Designing a nanobody against a bacterial avidin family protein

The target, an avidin family protein: MGWVGRWKNQYGSVLNVTEDADGRIAGTFKTALLESGFYGTEIAVCGTHLGHCISFAFTASTAGGDLLCSYSGLLRGDRLNTVWHVISDGQLDPEARITERAWPHAVTTNADTFLREP

The starting nanobody: EVQLVESGGGVVQPGGSLRLSCAASGFTLPPYFMYWYRQAAGIERELIASIQTDGRTGYVDSVKGRFTISRDNSENTMYLQMNSLRAEDTGLYYCAALGYLKAFFPRPEYDYWGQGTLVTVSS

The predicted pose of the binder on its target:
Amino acid sequence: MGWVGRWKNQYGSVLNVTEDADGRIAGTFKTALLESGFYGTEIAVCGTHLGHCISFAFTASTAGGDLLCSYSGLLRGDRLNTVWHVISDGQLDPEARITERAWPHAVTTNADTFLREP
Amino acid sequence: EVQLVESGGGVVQPGGSLRLSCAASGFTLPPYFMYWYRQAAGIERELIASIQTDGRTGYVDSVKGRFTISRDNSENTMYLQMNSLRAEDTGLYYCAALGYLKAFFPRPEYDYWGQGTLVTVSS
């Protein structure tokens, strides 16, 4: 089965996979989280897959620096279980005059579960 | 000392309007995402509106089209214009601030909260 379609996570955020060819995907991600700095935009996503394994990522530039969010996931039945990471190349606070983040503070990790929408 | 102070709450009839203010002291608003939450009696606090550092706004469905969040960085103040008020809008309204780096994670711990201002919609 291909990966093309709309995948909704536990918060209602949508991964919309529009292309799936040669083990590569493309699409968009749109967060449903009103508190998120990604809210209000559809962000371009690209990724790769083999069998039931998939990875996809998107980037953003913000006033405080560049960000990357990446997902690694495993499809079991109708559930795509993922772990994701946000890597931040930015200051904690513009007024702090810190130009780089120390590596342990540049990473935030959590988990999402996506289900394919009908 | 760092503070967020809400004002502008009060008693208003259904269909009426109120404008809430959230004044910041001890820090400046530009690097912060700002939020309005409300809490009705016996219910958990709910996020109702957001405004980002670049001016993008978001609203929950229950207030969309009736409430407008705005910010005036020169006055170091955020506002919530509430129109077409309903009885279910009654509650304690809080503002909150989140440094923009934290806004890219789910369920962030906010940097600052206000004390709240009470809005009562009754006939």

The site combines a target loop around L34 to Y39 with strands bearing L67, W84, V86 and T108. The nanobody meets the loop through its framework and all three binding loops (CDR1, CDR2 and CDR3), while CDR3 also reaches the strands. Numbering is sequential along each chain and follows no antibody scheme.

Every structure and outcome here is a computed prediction, with nothing measured in an assay. Each round makes replacements in the template, meaning the best binder so far.

Round 1. Problem: What follows from changing Y to R at position 32, in CDR1? Solution: Computed binding goes down sharply, and the starting design remains the template. Binder Y32 has no steady target contact, and the variant cannot be placed reliably, so the contacts do not explain the loss.

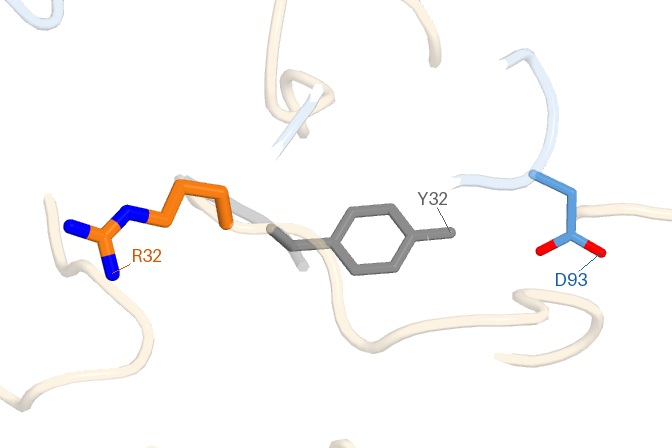
Y to R at binder position 32 is shown with target D93, with the old side chain gray, the new one orange and the target blue. The close-ups each come from a single predicted structure, whose polar contacts are dashed; the text counts only contacts that most of the models share.

Round 2. Problem: How does F to P at position 105, in CDR3, fare? Solution: Predicted binding is weaker, so the template stands. Binder F105 rests against target V86 and T108, whereas the proline variant has no dependable pose. Proline removes the aromatic ring and restricts the backbone, and that restriction may be awkward at this point in the loop.

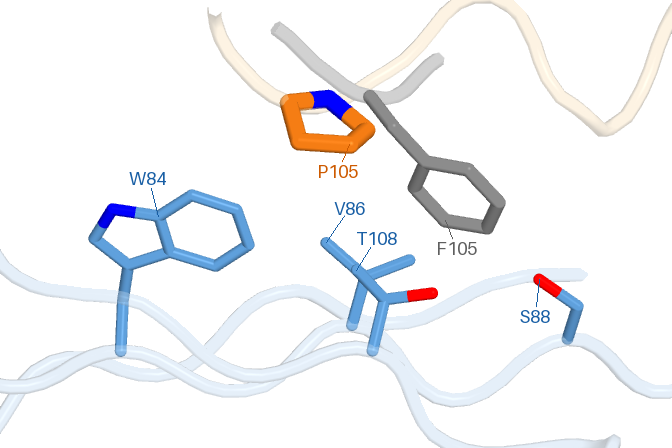
F to P at binder position 105 is shown with target W84, V86, S88 and T108.

Round 3. Problem: What happens with Y to E at position 35 in CDR1 and F to G at position 104 in CDR3? Solution: The pair is expected to reduce affinity greatly and is dropped. In the template, binder Y35 hydrogen-bonds to the backbone of target E35, and binder F104 lies against target G37, F38, T62 and L67. No reliable pose emerges. Putting an acid beside an acid could hurt, as could deleting the ring at 104.

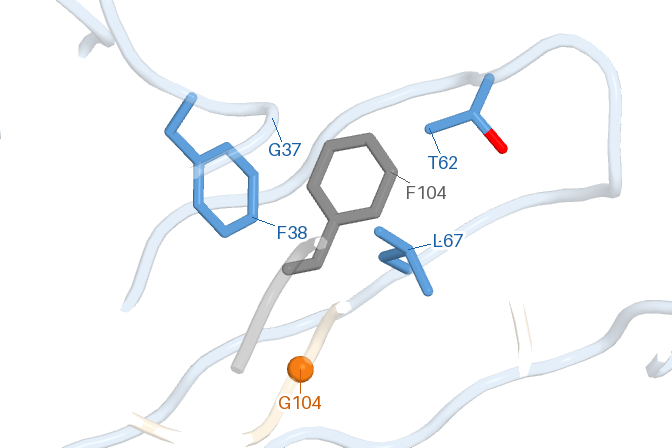
F to G at binder position 104 is laid onto the earlier pose, with target G37, F38, T62 and L67.

Round 4. Problem: What about Y to R at position 35 with F to I at position 105? Solution: Predicted binding is essentially unchanged, and the template stays. Binder R35 keeps the backbone hydrogen bond to target E35, while binder I105 meets target W84 and N110 in place of V86 and T108. The pose shifts, bringing binder Y32 to target L92 and D93 but breaking the bond between binder A103 and target G37. Gains and losses may cancel.

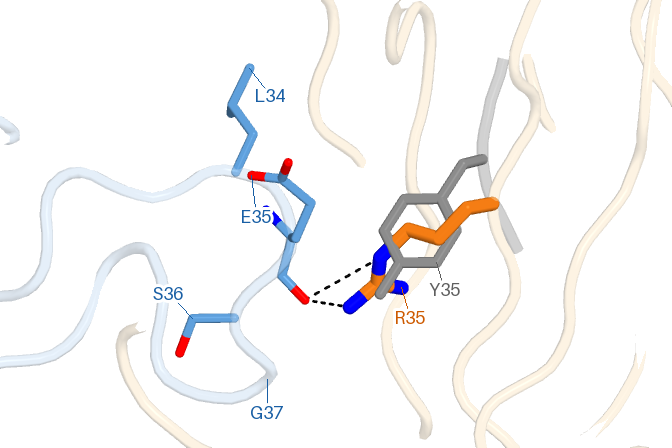
Y to R at binder position 35 is shown with target L34, E35, S36 and G37.

Round 5. Problem: What comes of T to N at position 28 in CDR1 with F to T at position 104? Solution: Computed binding goes down, and neither is kept. Binder T28 has no lasting contact, and the variant's placement is uncertain. Small, polar threonine probably cannot cover target F38 and L67 as the ring does, although the two replacements are not tested separately.

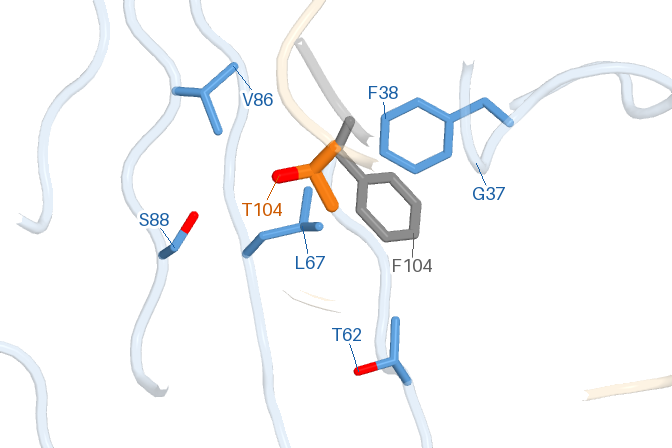
F to T at binder position 104 is shown with target G37, F38, T62, L67, V86 and S88.

Round 6. Problem: How does S to E at position 50, in CDR2, affect the design? Solution: Predicted binding is reduced, so serine stays. Binder S50 touches target L34 and hydrogen-bonds to its backbone. A longer, charged side chain may fit poorly so close to the loop, but there is no trustworthy pose to confirm this.

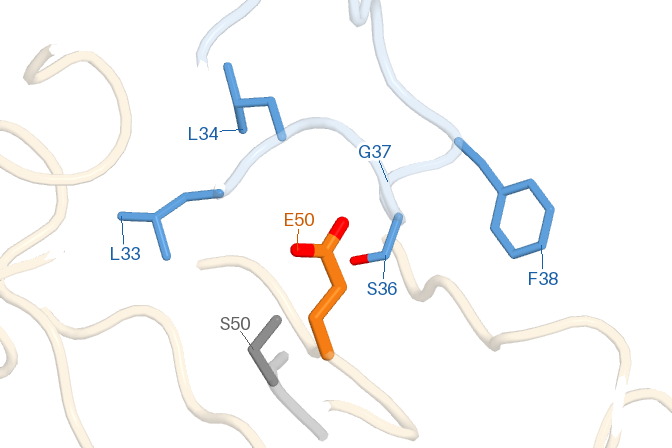
S to E at binder position 50 is shown with target L33, L34, S36, G37 and F38.

Round 7. Problem: What does Y to K at position 35 do alone? Solution: It is expected to reduce affinity and is set aside. The variant has no settled pose, and lysine may fail to reproduce tyrosine's packing and hydrogen bond at target E35. Arginine keeps both in round 4, which suggests that a flat, hydrogen-bonding group matters more than positive charge.

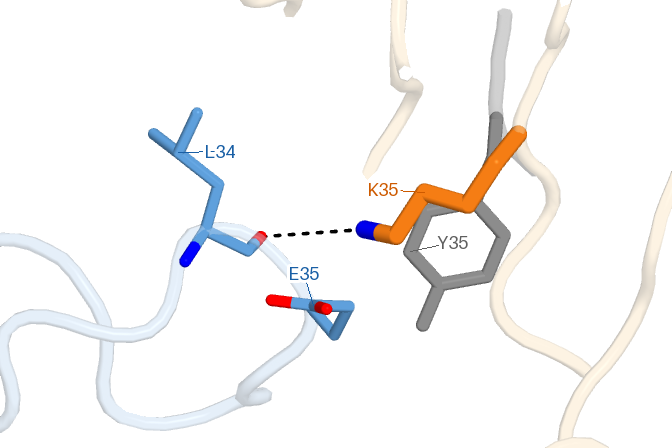
Y to K at binder position 35 is shown with target L34 and E35.

Round 8. Problem: Within CDR3, what follows from F to L at position 104 and F to T at position 105? Solution: Predicted binding is weaker, and the template holds. The two rings span target residues from F38 and L67 to V86 and T108. Smaller side chains may cover that largely nonpolar surface less well, but the new pose is uncertain and neither replacement can be singled out.

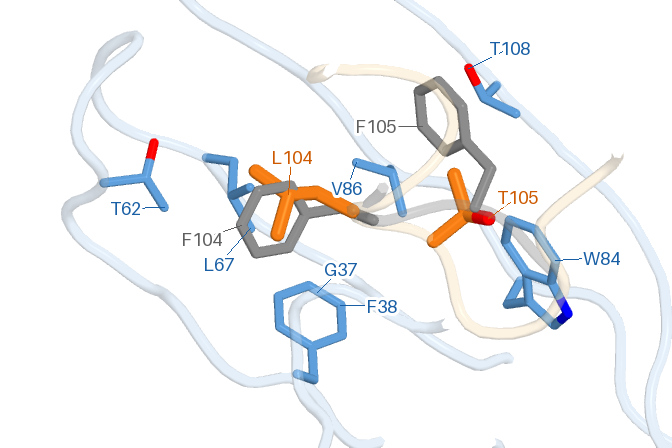
F to L at binder position 104 and F to T at 105 are shown with target F38, L67, W84, V86 and T108.

Round 9. Problem: What is the effect of S to N at position 50 with A to R at position 103, in CDR3? Solution: Computed binding goes down steeply, and both are discarded. Binder S50 and A103 hydrogen-bond to the target backbone at L34 and G37 respectively, A103 through its own backbone. Larger residues may crowd these close approaches, though the variant gives no reliable structure to inspect.

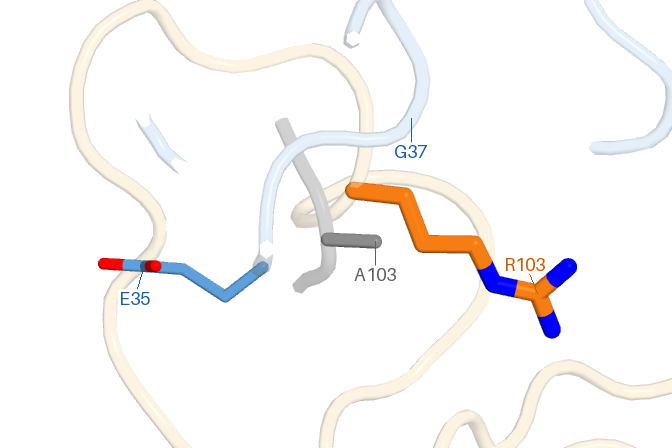
A to R at binder position 103 is shown with target E35 and G37.

Round 10. Problem: How does CDR3 respond to Y to K at position 100 with F to A at position 105? Solution: Predicted binding is reduced, leaving the template in place. Binder Y100 lies against target G64 and bonds to its backbone, while binder F105 covers target V86 and T108. The variant cannot be positioned with confidence, so lost packing and added charge both remain possible causes.

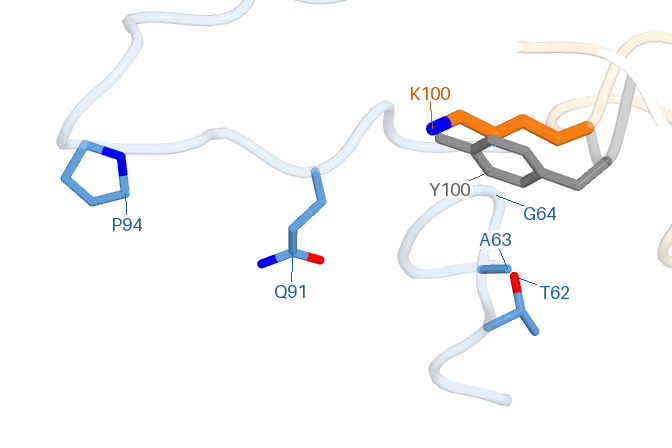
Y to K at binder position 100 is shown with target T62, A63, G64, Q91 and P94.

Round 11. Problem: What does L to E at position 101, in CDR3, bring? Solution: Computed binding stays about level, and leucine is retained. Binder L101 touches target Q91. Glutamate also reaches target G64, G90 and L92, hydrogen-bonds to the L92 backbone and forms a salt bridge with target R101. The cost of stripping water from a charge may offset these additions.

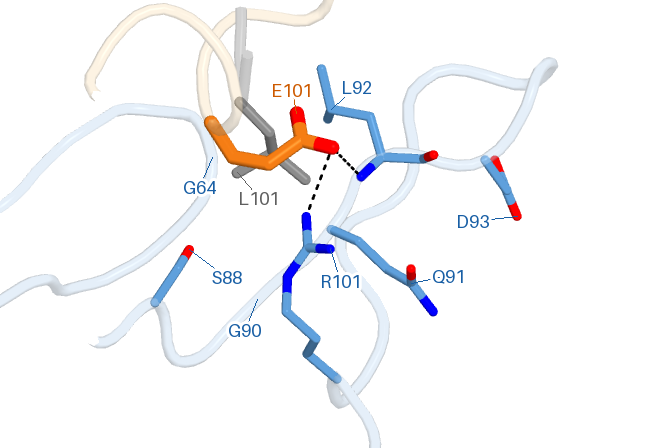
L to E at binder position 101 is shown with target G64, G90, Q91, L92 and R101.

Round 12. Problem: What results from F to L at position 104 with Y to N at position 110, both in CDR3? Solution: The pair is expected to reduce affinity and is not adopted. Binder Y110 only grazes target E35, and the variant's pose is unresolved. As in round 8, leucine may be a poor substitute for the ring against target G37 and F38, though it is never tested alone.

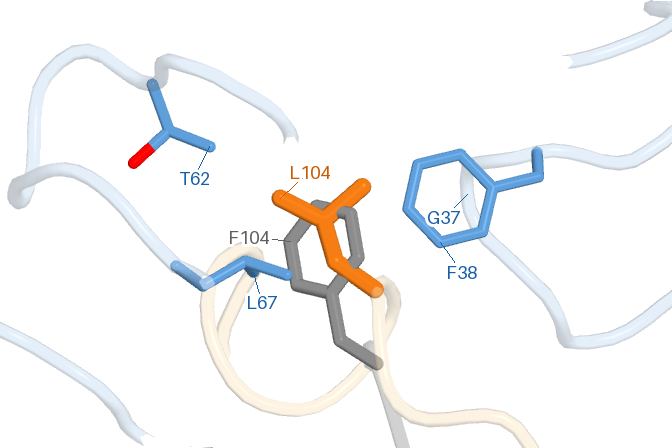
F to L at binder position 104 is shown with target G37, F38, T62 and L67.

Round 13. Problem: What happens with Y to V at position 100 and F to Y at position 104? Solution: Predicted binding is stronger, and this variant becomes the template. Binder V100 gives up the hydrogen bond to target G64 and only brushes G64 and L92. Binder Y104 keeps the packing against target G37, F38, T62 and L67, and binder L101 gains target G90. An aromatic ring appears to suit 104, but the contacts do not clearly explain the gain or assign it to either replacement.

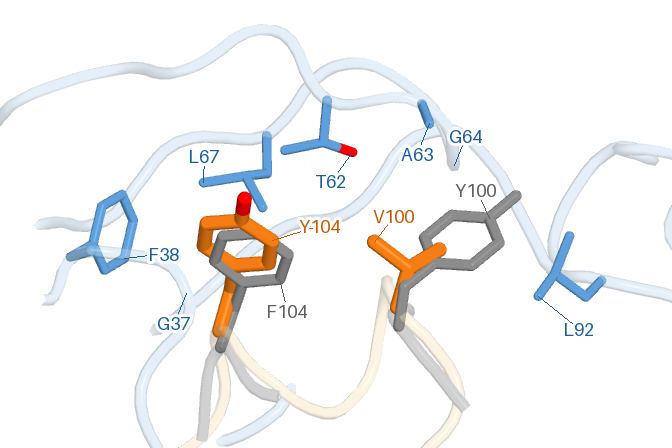
F to Y at binder position 104 and Y to V at 100 are shown with target G37, F38, T62, G64, L67 and L92.

Round 14. Problem: How does G to I at position 58, in CDR2, fare with Y to S at position 104? Solution: Computed binding goes down, so the round 13 template stays. Binder G58 scarcely reaches target L34 and Y39, whereas I58 settles against Y39. Binder S104, however, retains only target F38 among the ring's partners, and the pose shifts. Losing the ring plausibly outweighs anything isoleucine adds.

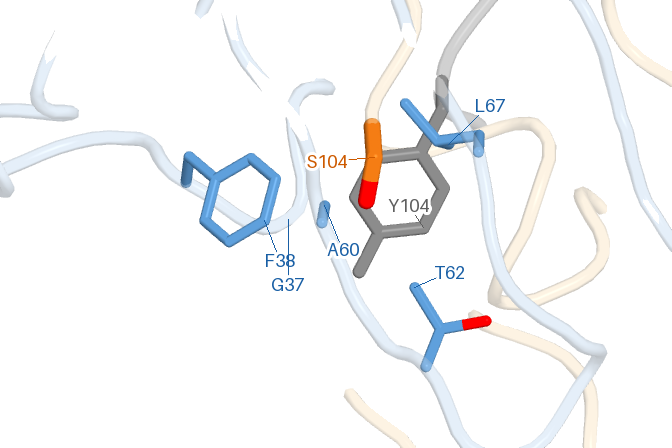
Y to S at binder position 104 is shown with target G37, F38, A60, T62 and L67.

Round 15. Problem: How does G to I at position 58 fare with F to S at position 105? Solution: Predicted binding is greatly improved, and both enter the template. Binder I58 lies against target L34 and Y39, a nonpolar surface suited to isoleucine. Binder position 105 trades packing at target T108 for a hydrogen bond from its own backbone to target S36. The pose shifts, and binder P106 gains target C69 and Y71, while binder S50 and Q52 lose hydrogen bonds to target L34 and Y39. Serine may let CDR3 reseat with Y104 still anchored, but neither replacement earns the credit alone.

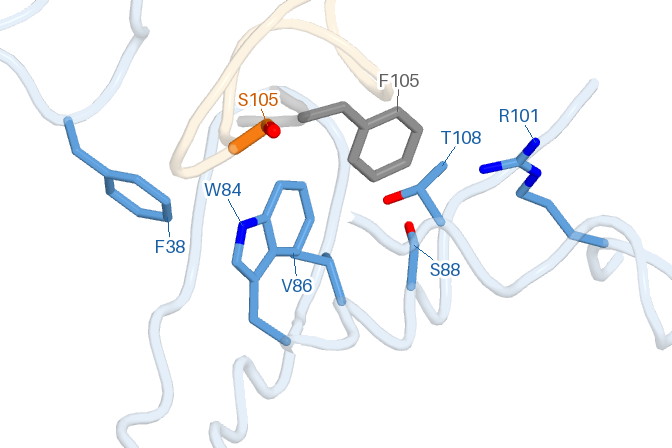
F to S at binder position 105 is shown with target F38, W84, V86, S88, R101 and T108.

Round 16. Problem: What follows from L to A at position 98, near the base of CDR3? Solution: Computed binding goes up, and A98 joins the template. Binder L98 only skims target E35, and alanine makes no steady contact. Nearby, binder V100 exchanges target A63 for L67, and binder L101 moves from target G64 and G90 to V86 and A106. The effect is probably indirect, with the smaller residue letting its neighbours reach more hydrophobic partners.

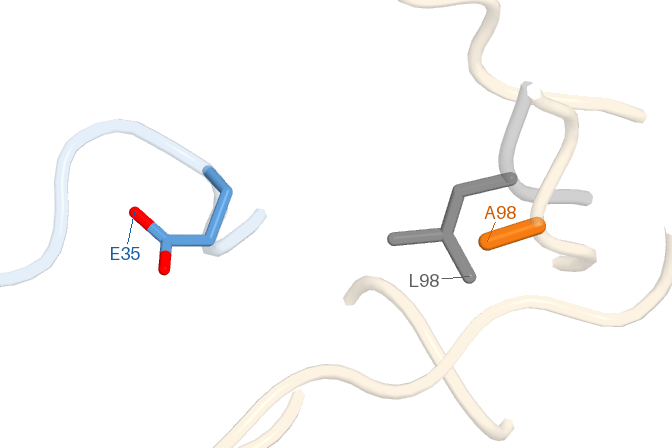
L to A at binder position 98 is shown with target E35.

Round 17. Problem: What does G to S at position 99, in CDR3, do? Solution: Predicted binding is about the same, and glycine stays. Neither residue makes a steady target contact, which is consistent with the lack of effect.

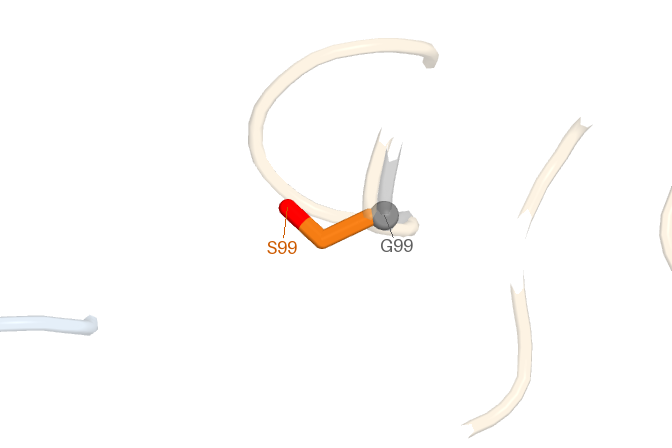
G to S at binder position 99 is shown, with no target residue close enough to draw.

The best design overall is the template from round 16: EVQLVESGGGVVQPGGSLRLSCAASGFTLPPYFMYWYRQAAGIERELIASIQTDGRTIYVDSVKGRFTISRDNSENTMYLQMNSLRAEDTGLYYCAAAGVLKAYSPRPEYDYWGQGTLVTVSS

It differs from the start by I58, A98, V100, Y104 and S105. Its predicted binding is far stronger, and its interface is modelled with confidence.

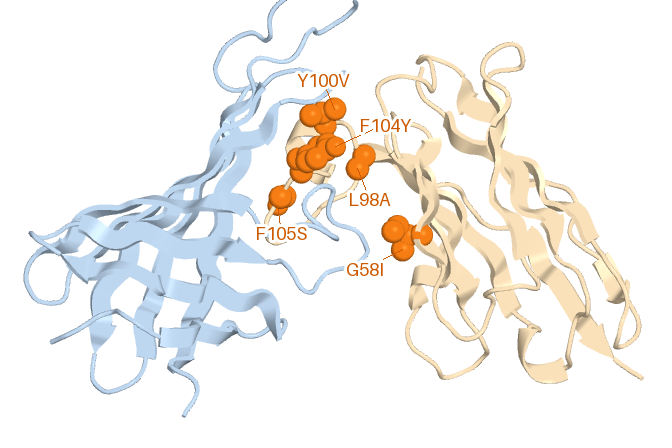
The final complex has the target in pale blue, the binder in pale orange and the side chains that differ from the start as orange spheres.

What, then, does this target want? Along its loop, the predictions favor an aromatic ring at binder position 104, lying across target G37 and F38 and extending to T62 and L67. They also favor nonpolar cover for target L34 and Y39, supplied by binder I58 with help from framework L47. Binder Y35, R56 and A103 hydrogen-bond to the loop's backbone, and the backbone of binder S105 bonds to target S36.

On the strands, the predictions favor nonpolar CDR3 side chains: binder V100 against target L67, binder L101 against target V86, A106 and their neighbours, and binder P106 against target C69, Y71 and W84. Alanine at binder position 98 and serine at 105, the latter tested only alongside I58, appear to permit this arrangement.

The predictions disfavor binder R32, K35, E50 and P105, each tested alone. They also disfavor N50 paired with R103, K100 paired with A105, and every variant tried without an aromatic ring at 104, although each of those carries a second replacement. Extra contacts, even a salt bridge, do not by themselves ensure stronger predicted binding.